# Reading a nanobody interface, swap by swap

The target is the PX domain of autophagy-related protein 20 from Gibberella zeae.

Target sequence: YENPKLSILITDAGKSIESGGRYIVYTIKTGDLEVRRRYSEFASLRDALTRLHPTLIVPPIPEKHTMADYAANPTNAKQDQQIIDLRKRMLAVFLNRCRRMEEIRTDGVWWRFFDPNASWS

Starting nanobody: QVQLQESGGGLVQAGGSLRLSCAASGYISSSYLIGWYRQAPGKEREFVAAIFPLDVTKYADSVKGRFTISRDNAKNTVYLQMNSLKPEDTAVYYCAAGPGTRPSRIKYWGQGTQVTVSS

Structure prediction before any mutation:
């Protein structure tokens, strides 16, 4: 149940080029899989896992933090980056706690989240 | 179009072994499980075993320790090694692929192969 190939890294977090910076995109790597996901997709994953496994204590994710929260004070660019980095770490903790649960890693919804060729919404 | 072709079924005495093969043709999403289901006469189709991305596996409680699922990516083939077979393992075994283990989540089914375990 401990498998180093299943370790999950969030290797980058930054404004989405495709949306013109409208949201933060996290680059996630596990084994030979690499995907880009935004916060709402983590929230959707957690909601799905909770519905599919009602007796399981699914780990928490950080509260939603919109781009308006970042742009509200442009003189705090370093503070915004610190918030982004903290949330990156918290989301990595969430994923790594989930991967240790057999019920989650044997659910197809989990693996769809890591599929670079599958749409997620 | 995806086709799943089972082979390796047959008649075997209790305590014996069989190895089922499922050869896949066509494209299957990398996020899909590939697995085995079985259906005995008069019963609903039930999950047996599945292999997920990064070789994560799942087994029904009734087969844990006796059955082993494995994959040969070079041959695009999934195997089910069935050891210590019991008469209650008698069923048609289906290879399946899809985004989840519930039968309603399976997108592709094989034609099935009969396994009969005599006492």
């Amino acid at each position: 149940y401990e498998n180093p190939k299943l370790s999950i890294l969030i290797t980058d977090a930054g404004k989405s080029i495709e949306s013109g910076g409208r949201y933060i995109v996290y680059t996630i790597k596990t084994g030979d899989l690499e995907v880009r996901r935004r916060y709402s997709e983590f929230a959707s994953l957690r909601d799905a896992l909770t519905r599919l496994h009602p007796t399981l204590i699914v780990p928490p994710i950080p509260e939603k933090h919109t781009m308006a929260d970042y742009a509200a004070n442009p003189t705090n660019a370093k503070q915004d980056q610190q918030i982004i980095d903290l949330r990156k770490r918290m989301l990595a903790v969430f994923l790594n706690r989930c991967r240790r649960m057999e019920e989650i890693r044997t659910d197809g919804v989990w693996w769809r989240f890591f599929d670079p060729n599958a749409s997620w919404s | 179009q995806v086709q799943l072709q089972e082979s390796g079924g047959g008649l075997v005495q209790a305590g014996g072994s069989l190895r089922l093969s499922c050869a896949a043709s066509g494209y299957i999403s990398s996020s899909y499980l590939i697995g085995w289901y079985r259906q005995a006469p008069g019963k609903e189709r039930e999950f047996v075993a599945a292999i997920f991305p990064l070789d994560v596996t799942k087994y029904a409680d009734s087969v844990k320790g006796r059955f082993t699922i494995s994959r040969d990516n070079a041959k695009n083939t999934v195997y089910l090694q069935m050891n210590s077979l019991k008469p209650e393992d008698t069923a048609v075994y289906y290879c399946a692929a899809g985004p989840g283990t519930r039968p309603s989540r399976i997108k592709y089914w094989g034609q099935g192969t009969q396994v009969t375990v005599s006492s």

All structures and effects on binding described here are computed, not measured.

## Round 1

Binder Leu54, in CDR2, rests against target Leu6, Thr30 and Trp111. What happens on swapping leucine 54 to valine?

Result: The swap is predicted to be deleterious and is dropped. Valine still meets Leu6 and Trp111 but loses Thr30, probably because it is too short to span the patch.

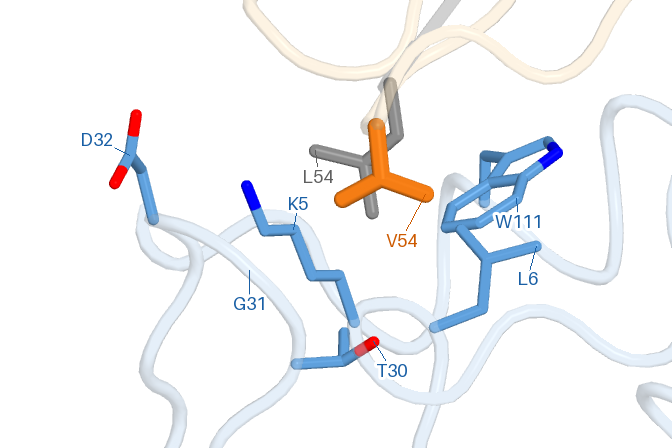
Leucine 54 (gray) to valine (orange), with target Leu6, Thr30 and Trp111 in blue. Dashes in these pictures mark polar contacts in a single prediction; only those that persist from model to model count as bonds in the text.

## Round 2

In CDR1, binder Ser30 hydrogen-bonds to target Asp115. What does changing serine 30 to histidine do?

Result: It is predicted to be neutral, so the parent sequence stands. His30 bonds to Asp115 through its backbone, suggesting that the serine hydroxyl is dispensable.

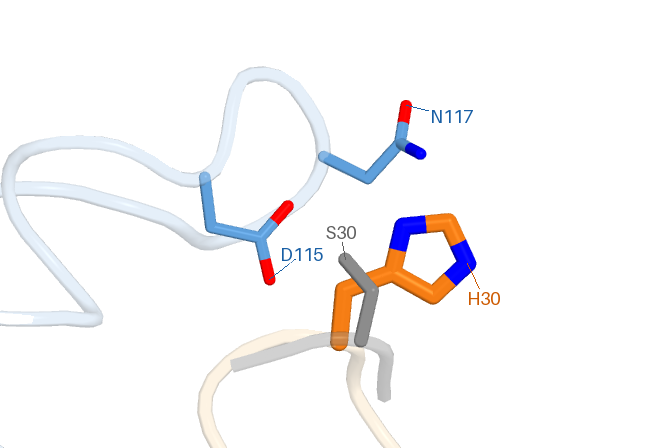
Serine 30 to histidine, near target Asp115 and Asn117.

## Round 3

Binder Ser31 touches target Trp111 and Asp115, hydrogen-bonding to the latter. How does serine 31 to threonine fare?

Result: The swap is expected to enhance affinity slightly and enters the parent sequence. Thr31 keeps the bond and packing with Asp115 but leaves Trp111. Its branched side chain may hold the hydroxyl more steadily toward the carboxylate.

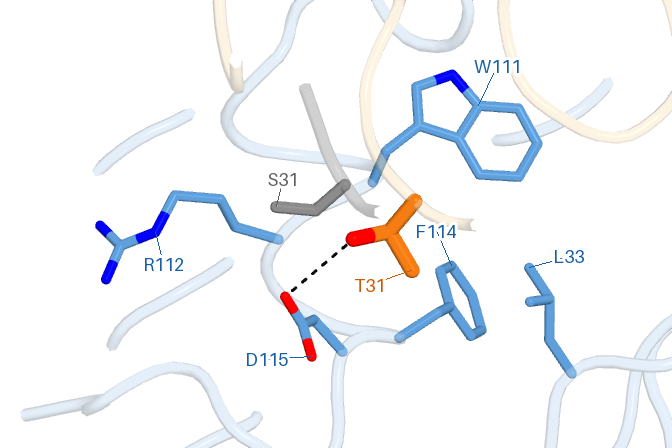
Serine 31 to threonine, with target Trp111, Arg112 and Asp115.

## Round 4

Binder Pro53 lies against target Trp111. What follows from swapping proline 53 to phenylalanine?

Result: This is predicted to be strongly deleterious, and proline stays. No reliable binding pose emerges. The aromatic ring may be too bulky for this spot beside Trp111.

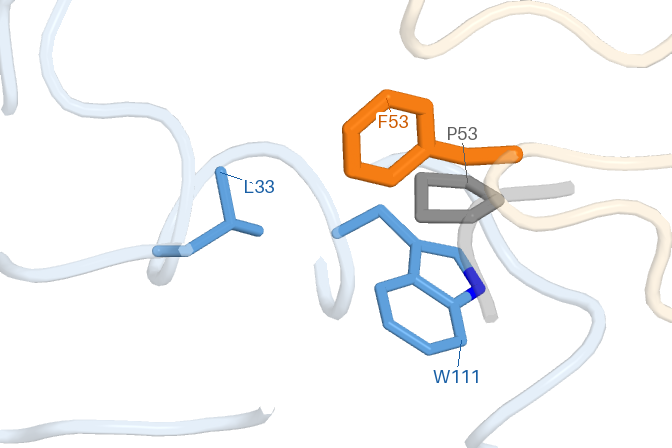
Proline 53 to phenylalanine, beside target Leu33 and Trp111.

## Round 5

Binder Pro53 and Val56 both contact target Trp111, and Val56 also meets target Arg105. What if proline 53 to phenylalanine is paired with valine 56 to glycine?

Result: The pair is expected to reduce affinity sharply and is discarded. The binder's placement is again uncertain. Removing a nearby side chain fails to rescue the phenylalanine, though glycine's own effect cannot be separated.

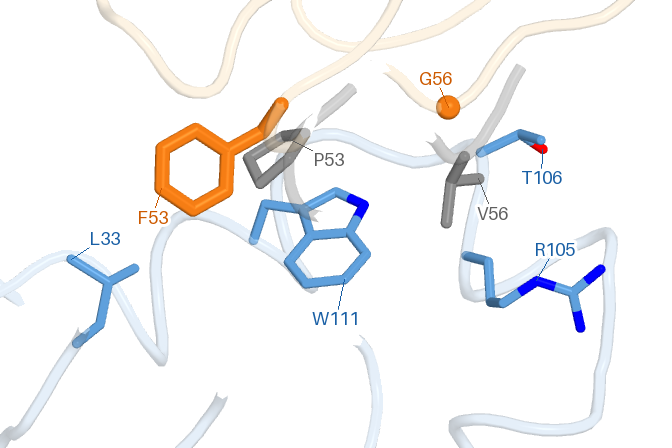
Proline 53 to phenylalanine and valine 56 to glycine, with target Arg105 and Trp111.

## Round 6

Binder Val56 leans on target Arg105 and Trp111, whereas Lys107, in CDR3, has no lasting partner. What comes of valine 56 to serine with lysine 107 to serine?

Result: Together they are predicted to be highly deleterious, and neither is kept. The complex cannot be modelled with confidence. A polar hydroxyl may suit Trp111 poorly, but the lysine swap could also contribute.

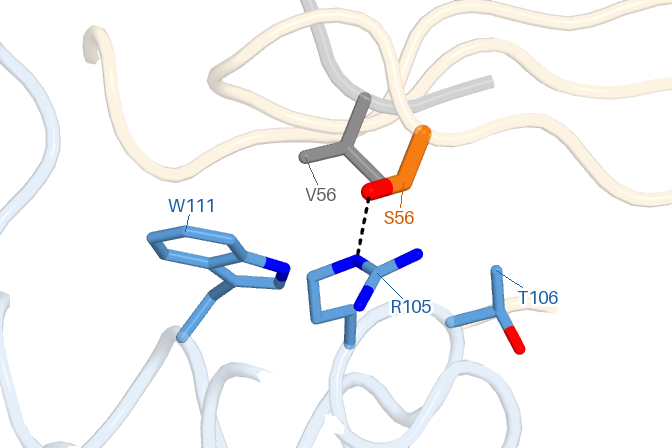
Valine 56 to serine, near target Arg105, Thr106 and Trp111.

## Round 7

Binder Thr31 bonds to target Asp115, Pro53 touches target Trp111, and Val56 touches target Trp111 and Arg105. How do threonine 31 to isoleucine, proline 53 to leucine and valine 56 to alanine combine?

Result: The set is predicted to be neutral, leaving the parent sequence unchanged. The binder shifts, and its Ile31 and Ser29 disengage from Asp115 while its Leu54 leaves target Leu6. Leu53 and Ala56 keep Trp111 and reach target Leu33 and Tyr1, respectively, and binder Tyr32 settles against target Gly108, Trp111 and Arg112. New packing plausibly offsets lost hydrogen bonds.

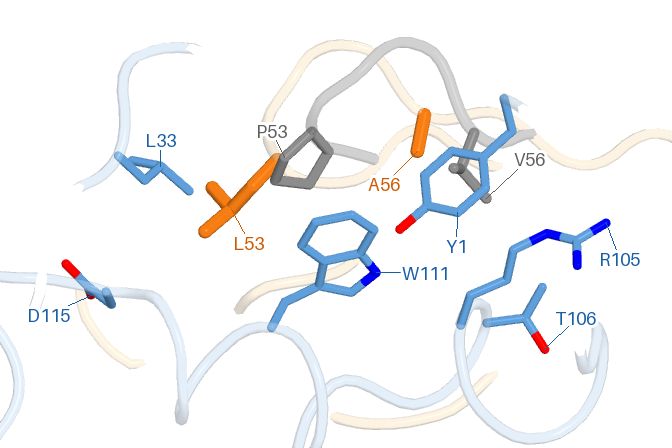
Proline 53 to leucine and valine 56 to alanine, with target Tyr1, Leu33 and Trp111.

## Round 8

Binder Leu54 covers target Leu6, Thr30 and Trp111, binder Asp55 grazes target Lys5, and binder Arg105 sits near target Arg112. What about leucine 54 to serine, aspartate 55 to valine and arginine 105 to glutamate?

Result: The combination is expected to reduce affinity greatly and is set aside. There is no dependable pose to inspect. Given round 1, losing leucine's hydrophobic surface is a likely cause, although no swap is isolated.

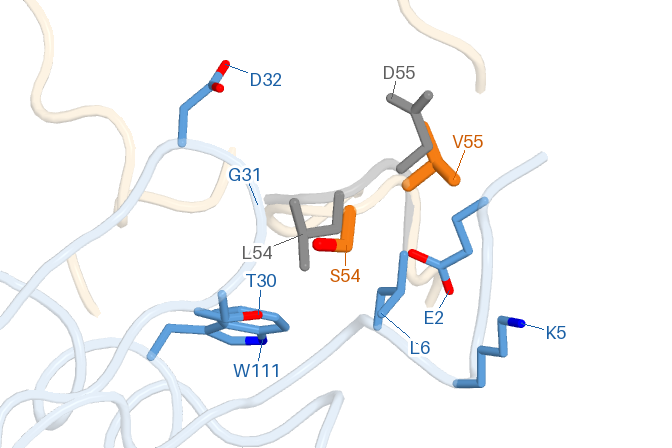
Leucine 54 to serine and aspartate 55 to valine, with target Lys5, Leu6, Thr30 and Trp111.

## Round 9

Binder Lys58 lies along target Thr106. What is the effect of lysine 58 to asparagine?

Result: The change is predicted to be deleterious, so lysine remains. The pose becomes uncertain. Short, polar asparagine may be unable to replace the packing of lysine's hydrocarbon stem.

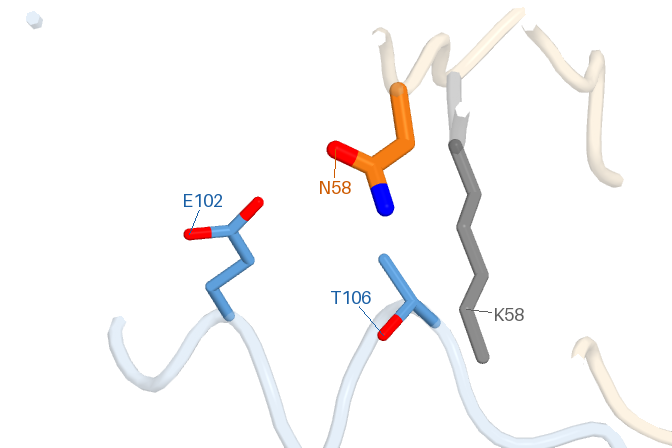
Lysine 58 to asparagine, near target Glu102 and Thr106.

## Round 10

Binder Pro53 meets target Trp111, and binder Lys58 meets target Thr106. Where do proline 53 to tryptophan and lysine 58 to serine lead?

Result: These swaps are expected to reduce affinity severely and are rejected. No trustworthy arrangement is found. Both echo earlier setbacks, a large ring at 53 and a short polar group at 58, so either could be responsible.

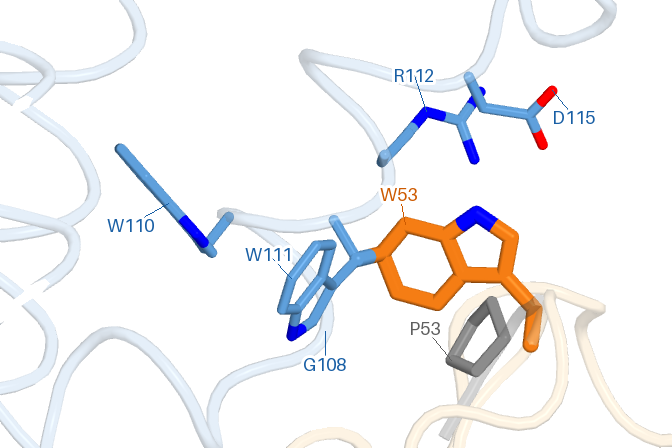
Proline 53 to tryptophan, with the old binder overlaid on the new pose near target Trp111, Arg112 and Asp115.

## Round 11

Binder Thr57 only brushes target Thr106, as binder Pro99 does target Gly108. What do threonine 57 to asparagine and proline 99 to glutamate bring?

Result: The pair is predicted to be neutral and is not adopted. Asn57 remains marginal, while Glu99 packs against target Arg112 and forms a salt bridge with it. Such a bridge may only repay the cost of stripping water from the charges.

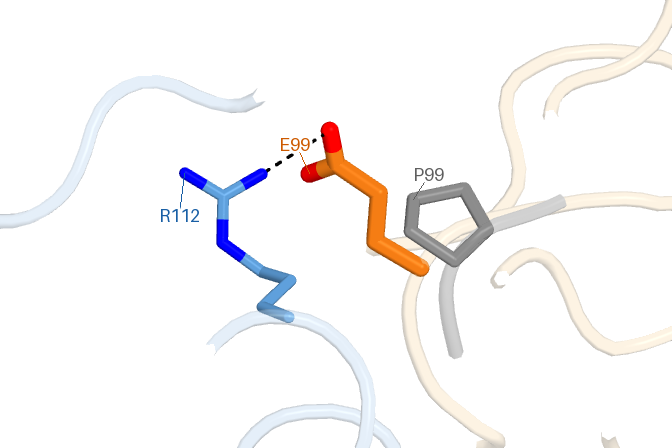
Proline 99 to glutamate, beside target Arg112.

## Round 12

In the present parent sequence, Ser29 hydrogen-bonds to target Asp115 and Ser30 just skims target Leu33. What happens with serine 29 to asparagine and serine 30 to tryptophan?

Result: They are predicted to be slightly beneficial, and both carry forward. In a shifted pose, Asn29 is free, while Trp30 lies against target Leu33, Phe114 and Asp115 and bonds to that aspartate. Binder Thr31 trades Asp115 for target Arg112, binder Phe52 leaves target Trp111, and binder Arg105 reaches target Leu52. The broad indole surface may narrowly outweigh the losses.

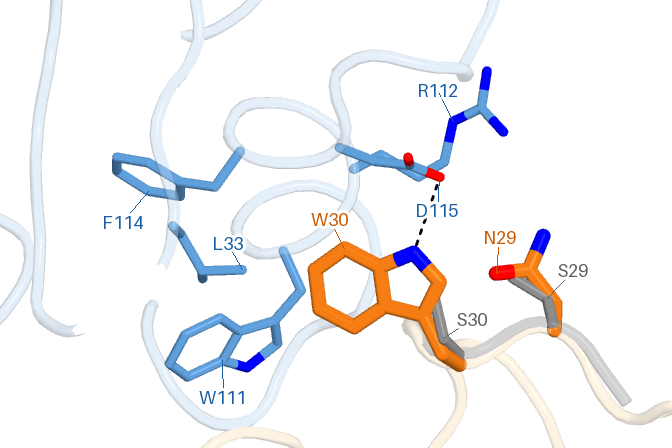
Serine 29 to asparagine and serine 30 to tryptophan, with the old binder overlaid on the new pose near target Leu33, Phe114 and Asp115.

## Round 13

Binder Phe52 now contacts target Thr106, and binder Leu54 contacts target Leu6 and Trp111. How do phenylalanine 52 to asparagine and leucine 54 to valine fare?

Result: This pairing is predicted to be strongly deleterious and goes no further. Its binding geometry is unresolved. Valine was already unfavorable alone, and removing the aromatic ring probably thins the hydrophobic contact further.

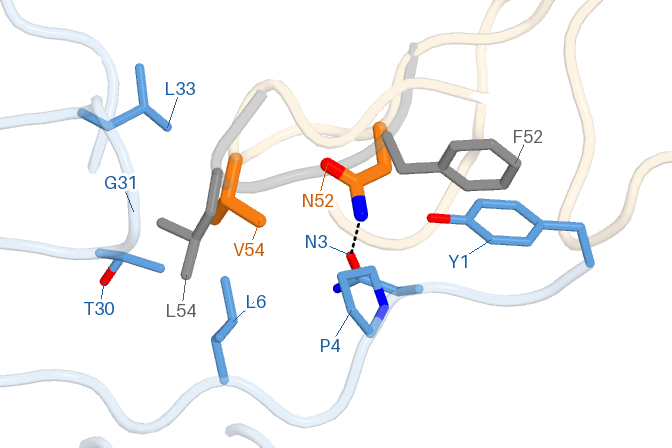
Phenylalanine 52 to asparagine and leucine 54 to valine, with the old binder overlaid on the new pose near target Leu6 and Thr30.

## Round 14

Binder Trp30 engages target Leu33, Phe114 and Asp115, while the binder's Asn29 and its own Leu33 make no persistent contact. What results from asparagine 29 to serine, tryptophan 30 to glycine and leucine 33 to alanine?

Result: The trio is expected to enhance affinity slightly and joins the parent sequence. The pose moves again. Gly30 has no steady partner, but binder Ser29 and Thr31 regain their bonds to Asp115, and binder Phe52 returns to target Trp111. Binder Thr31, Pro99 and Arg105 give up contacts with target Arg112, Gly108 and Leu52, respectively. The restored interactions may be worth a little more, but no single swap can be credited.

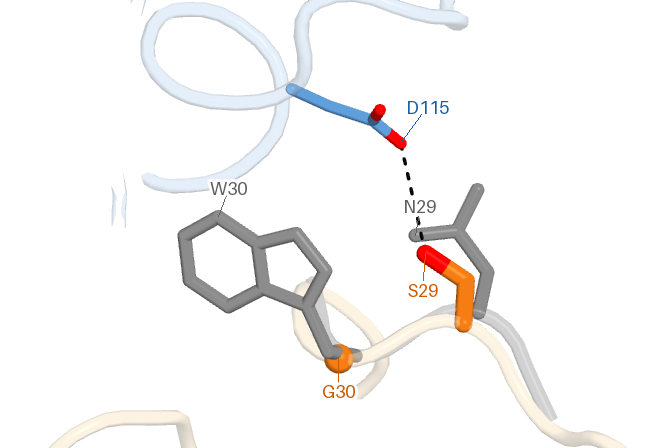
Asparagine 29 to serine and tryptophan 30 to glycine, with the old binder overlaid on the new pose near target Asp115.

## Round 15

Binder Arg105, in CDR3, lies close to target Arg112. What does arginine 105 to glutamate do by itself?

Result: It is predicted to be strongly beneficial and is carried forward. Binder Thr31 and the backbone of binder Pro99 gain hydrogen bonds to Arg112. Relieving repulsion between the arginines is the likely reason, even though Glu105 now sits near the similarly charged target Asp107. In round 8, the accompanying swaps probably masked this benefit.

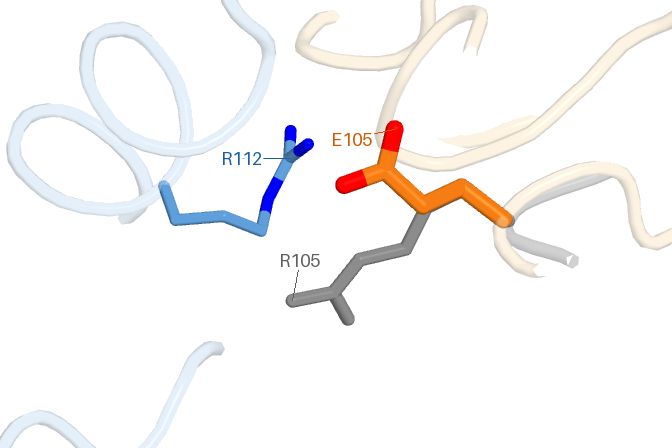
Arginine 105 to glutamate, beside target Arg112.

## Round 16

Binder Lys58 still rests on target Thr106. What about lysine 58 to leucine?

Result: The swap is predicted to be neutral, and lysine is retained. Leucine preserves the Thr106 contact, which, alongside round 9, suggests that hydrocarbon matters more here than charge. Hydrogen bonds from binder Ser29 to target Asp115 and from binder Thr31 to target Arg112 vanish, so they appear inessential.

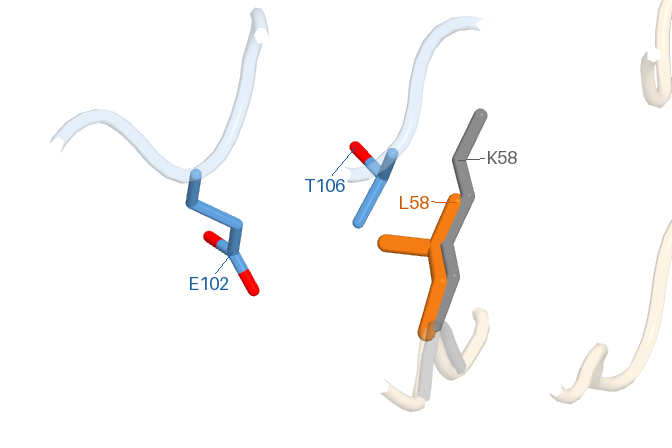
Lysine 58 to leucine, near target Glu102 and Thr106.

## Round 17

Binder Leu54 nestles among target Leu6, Thr30 and Trp111, and binder Arg102 forms a salt bridge with target Asp107. What follows from leucine 54 to phenylalanine plus arginine 102 to phenylalanine?

Result: The two are expected to reduce affinity greatly and are dropped. Phe54 keeps leucine's partners and adds target Gly31 and Leu33, but Phe102 disengages. The hydrogen bonds lost in round 16 disappear here too. The broken salt bridge is a plausible cause, though crowding at 54 cannot be excluded.

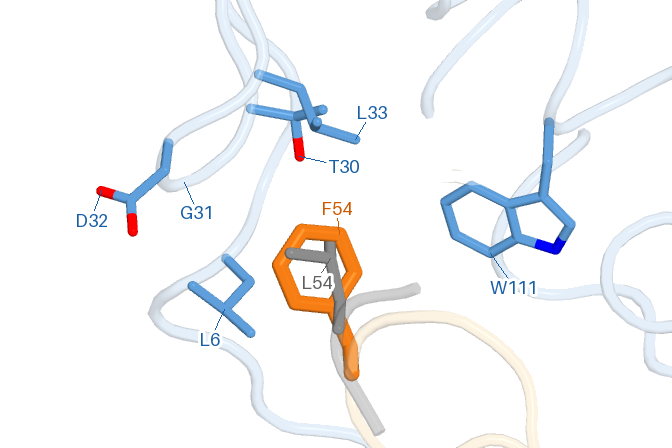
Leucine 54 to phenylalanine, among target Leu6, Thr30, Gly31, Leu33 and Trp111.

## Round 18

Binder Thr31 hydrogen-bonds to target Arg112 and Asp115. How does threonine 31 to aspartate fare?

Result: It is predicted to be highly deleterious, so threonine stays. Asp31 touches target Trp111, Arg112 and Asp115 and makes a backbone bond to Asp115, but the adjacent carboxylates probably repel. Binder Ser29 loses Asp115 and binder Pro99 loses Arg112, and extra packing by binder Leu54 and Val56 does not compensate.

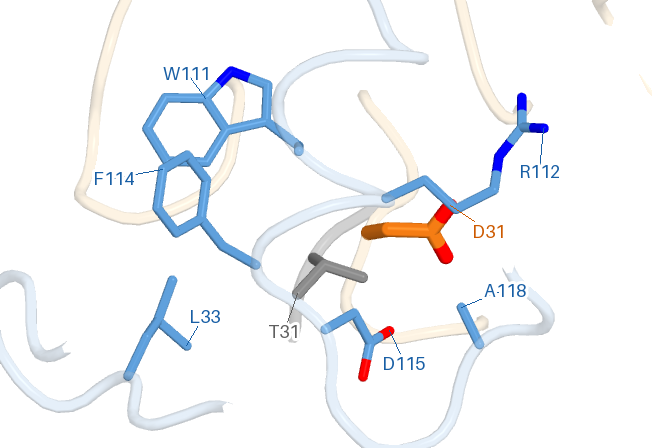
Threonine 31 to aspartate, with target Trp111, Arg112 and Asp115.

## What this target wants

The best design comes from round 15 and is expected to have greatly enhanced affinity over the start. Its net swaps are serine 30 to glycine, serine 31 to threonine, leucine 33 to alanine and arginine 105 to glutamate.

Final sequence: QVQLQESGGGLVQAGGSLRLSCAASGYISGTYAIGWYRQAPGKEREFVAAIFPLDVTKYADSVKGRFTISRDNAKNTVYLQMNSLKPEDTAVYYCAAGPGTRPSEIKYWGQGTQVTVSS

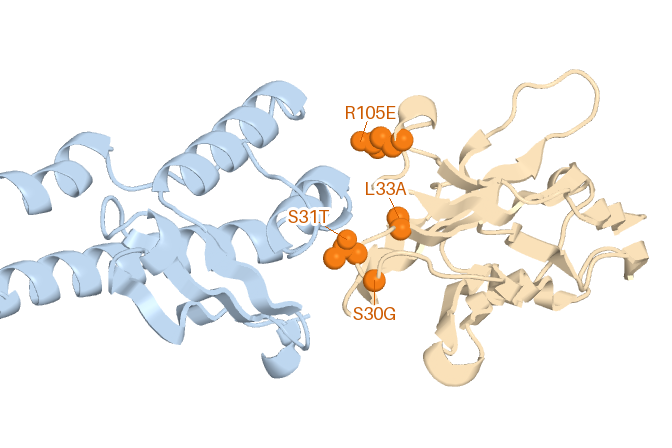
The final complex, with the target pale blue, the binder pale orange and side chains that differ from the start as orange spheres.

The predictions favor a hydrophobic CDR2 gathered around target Trp111. Binder Phe52, Pro53, Leu54 and Val56 supply that surface, with leucine long enough to reach target Leu6 and Thr30 as well. Binder position 58 needs a hydrocarbon stretch against target Thr106, from either lysine or leucine.

At the polar edge, they favor small hydroxyl side chains facing target Asp115, particularly binder Thr31, supported by Ser29, while position 30 is permissive. In CDR3 they favor Arg102 opposite target Asp107 and, most clearly, glutamate in place of arginine at binder position 105, leaving target Arg112 to engage binder Thr31 and Pro99.

They argue against aromatic rings at binder position 53, shorter side chains at 54, small polar ones at 58 and, less certainly, polar replacements at 52 and 56. They also disfavor negative charge beside target Asp115 and positive charge beside target Arg112.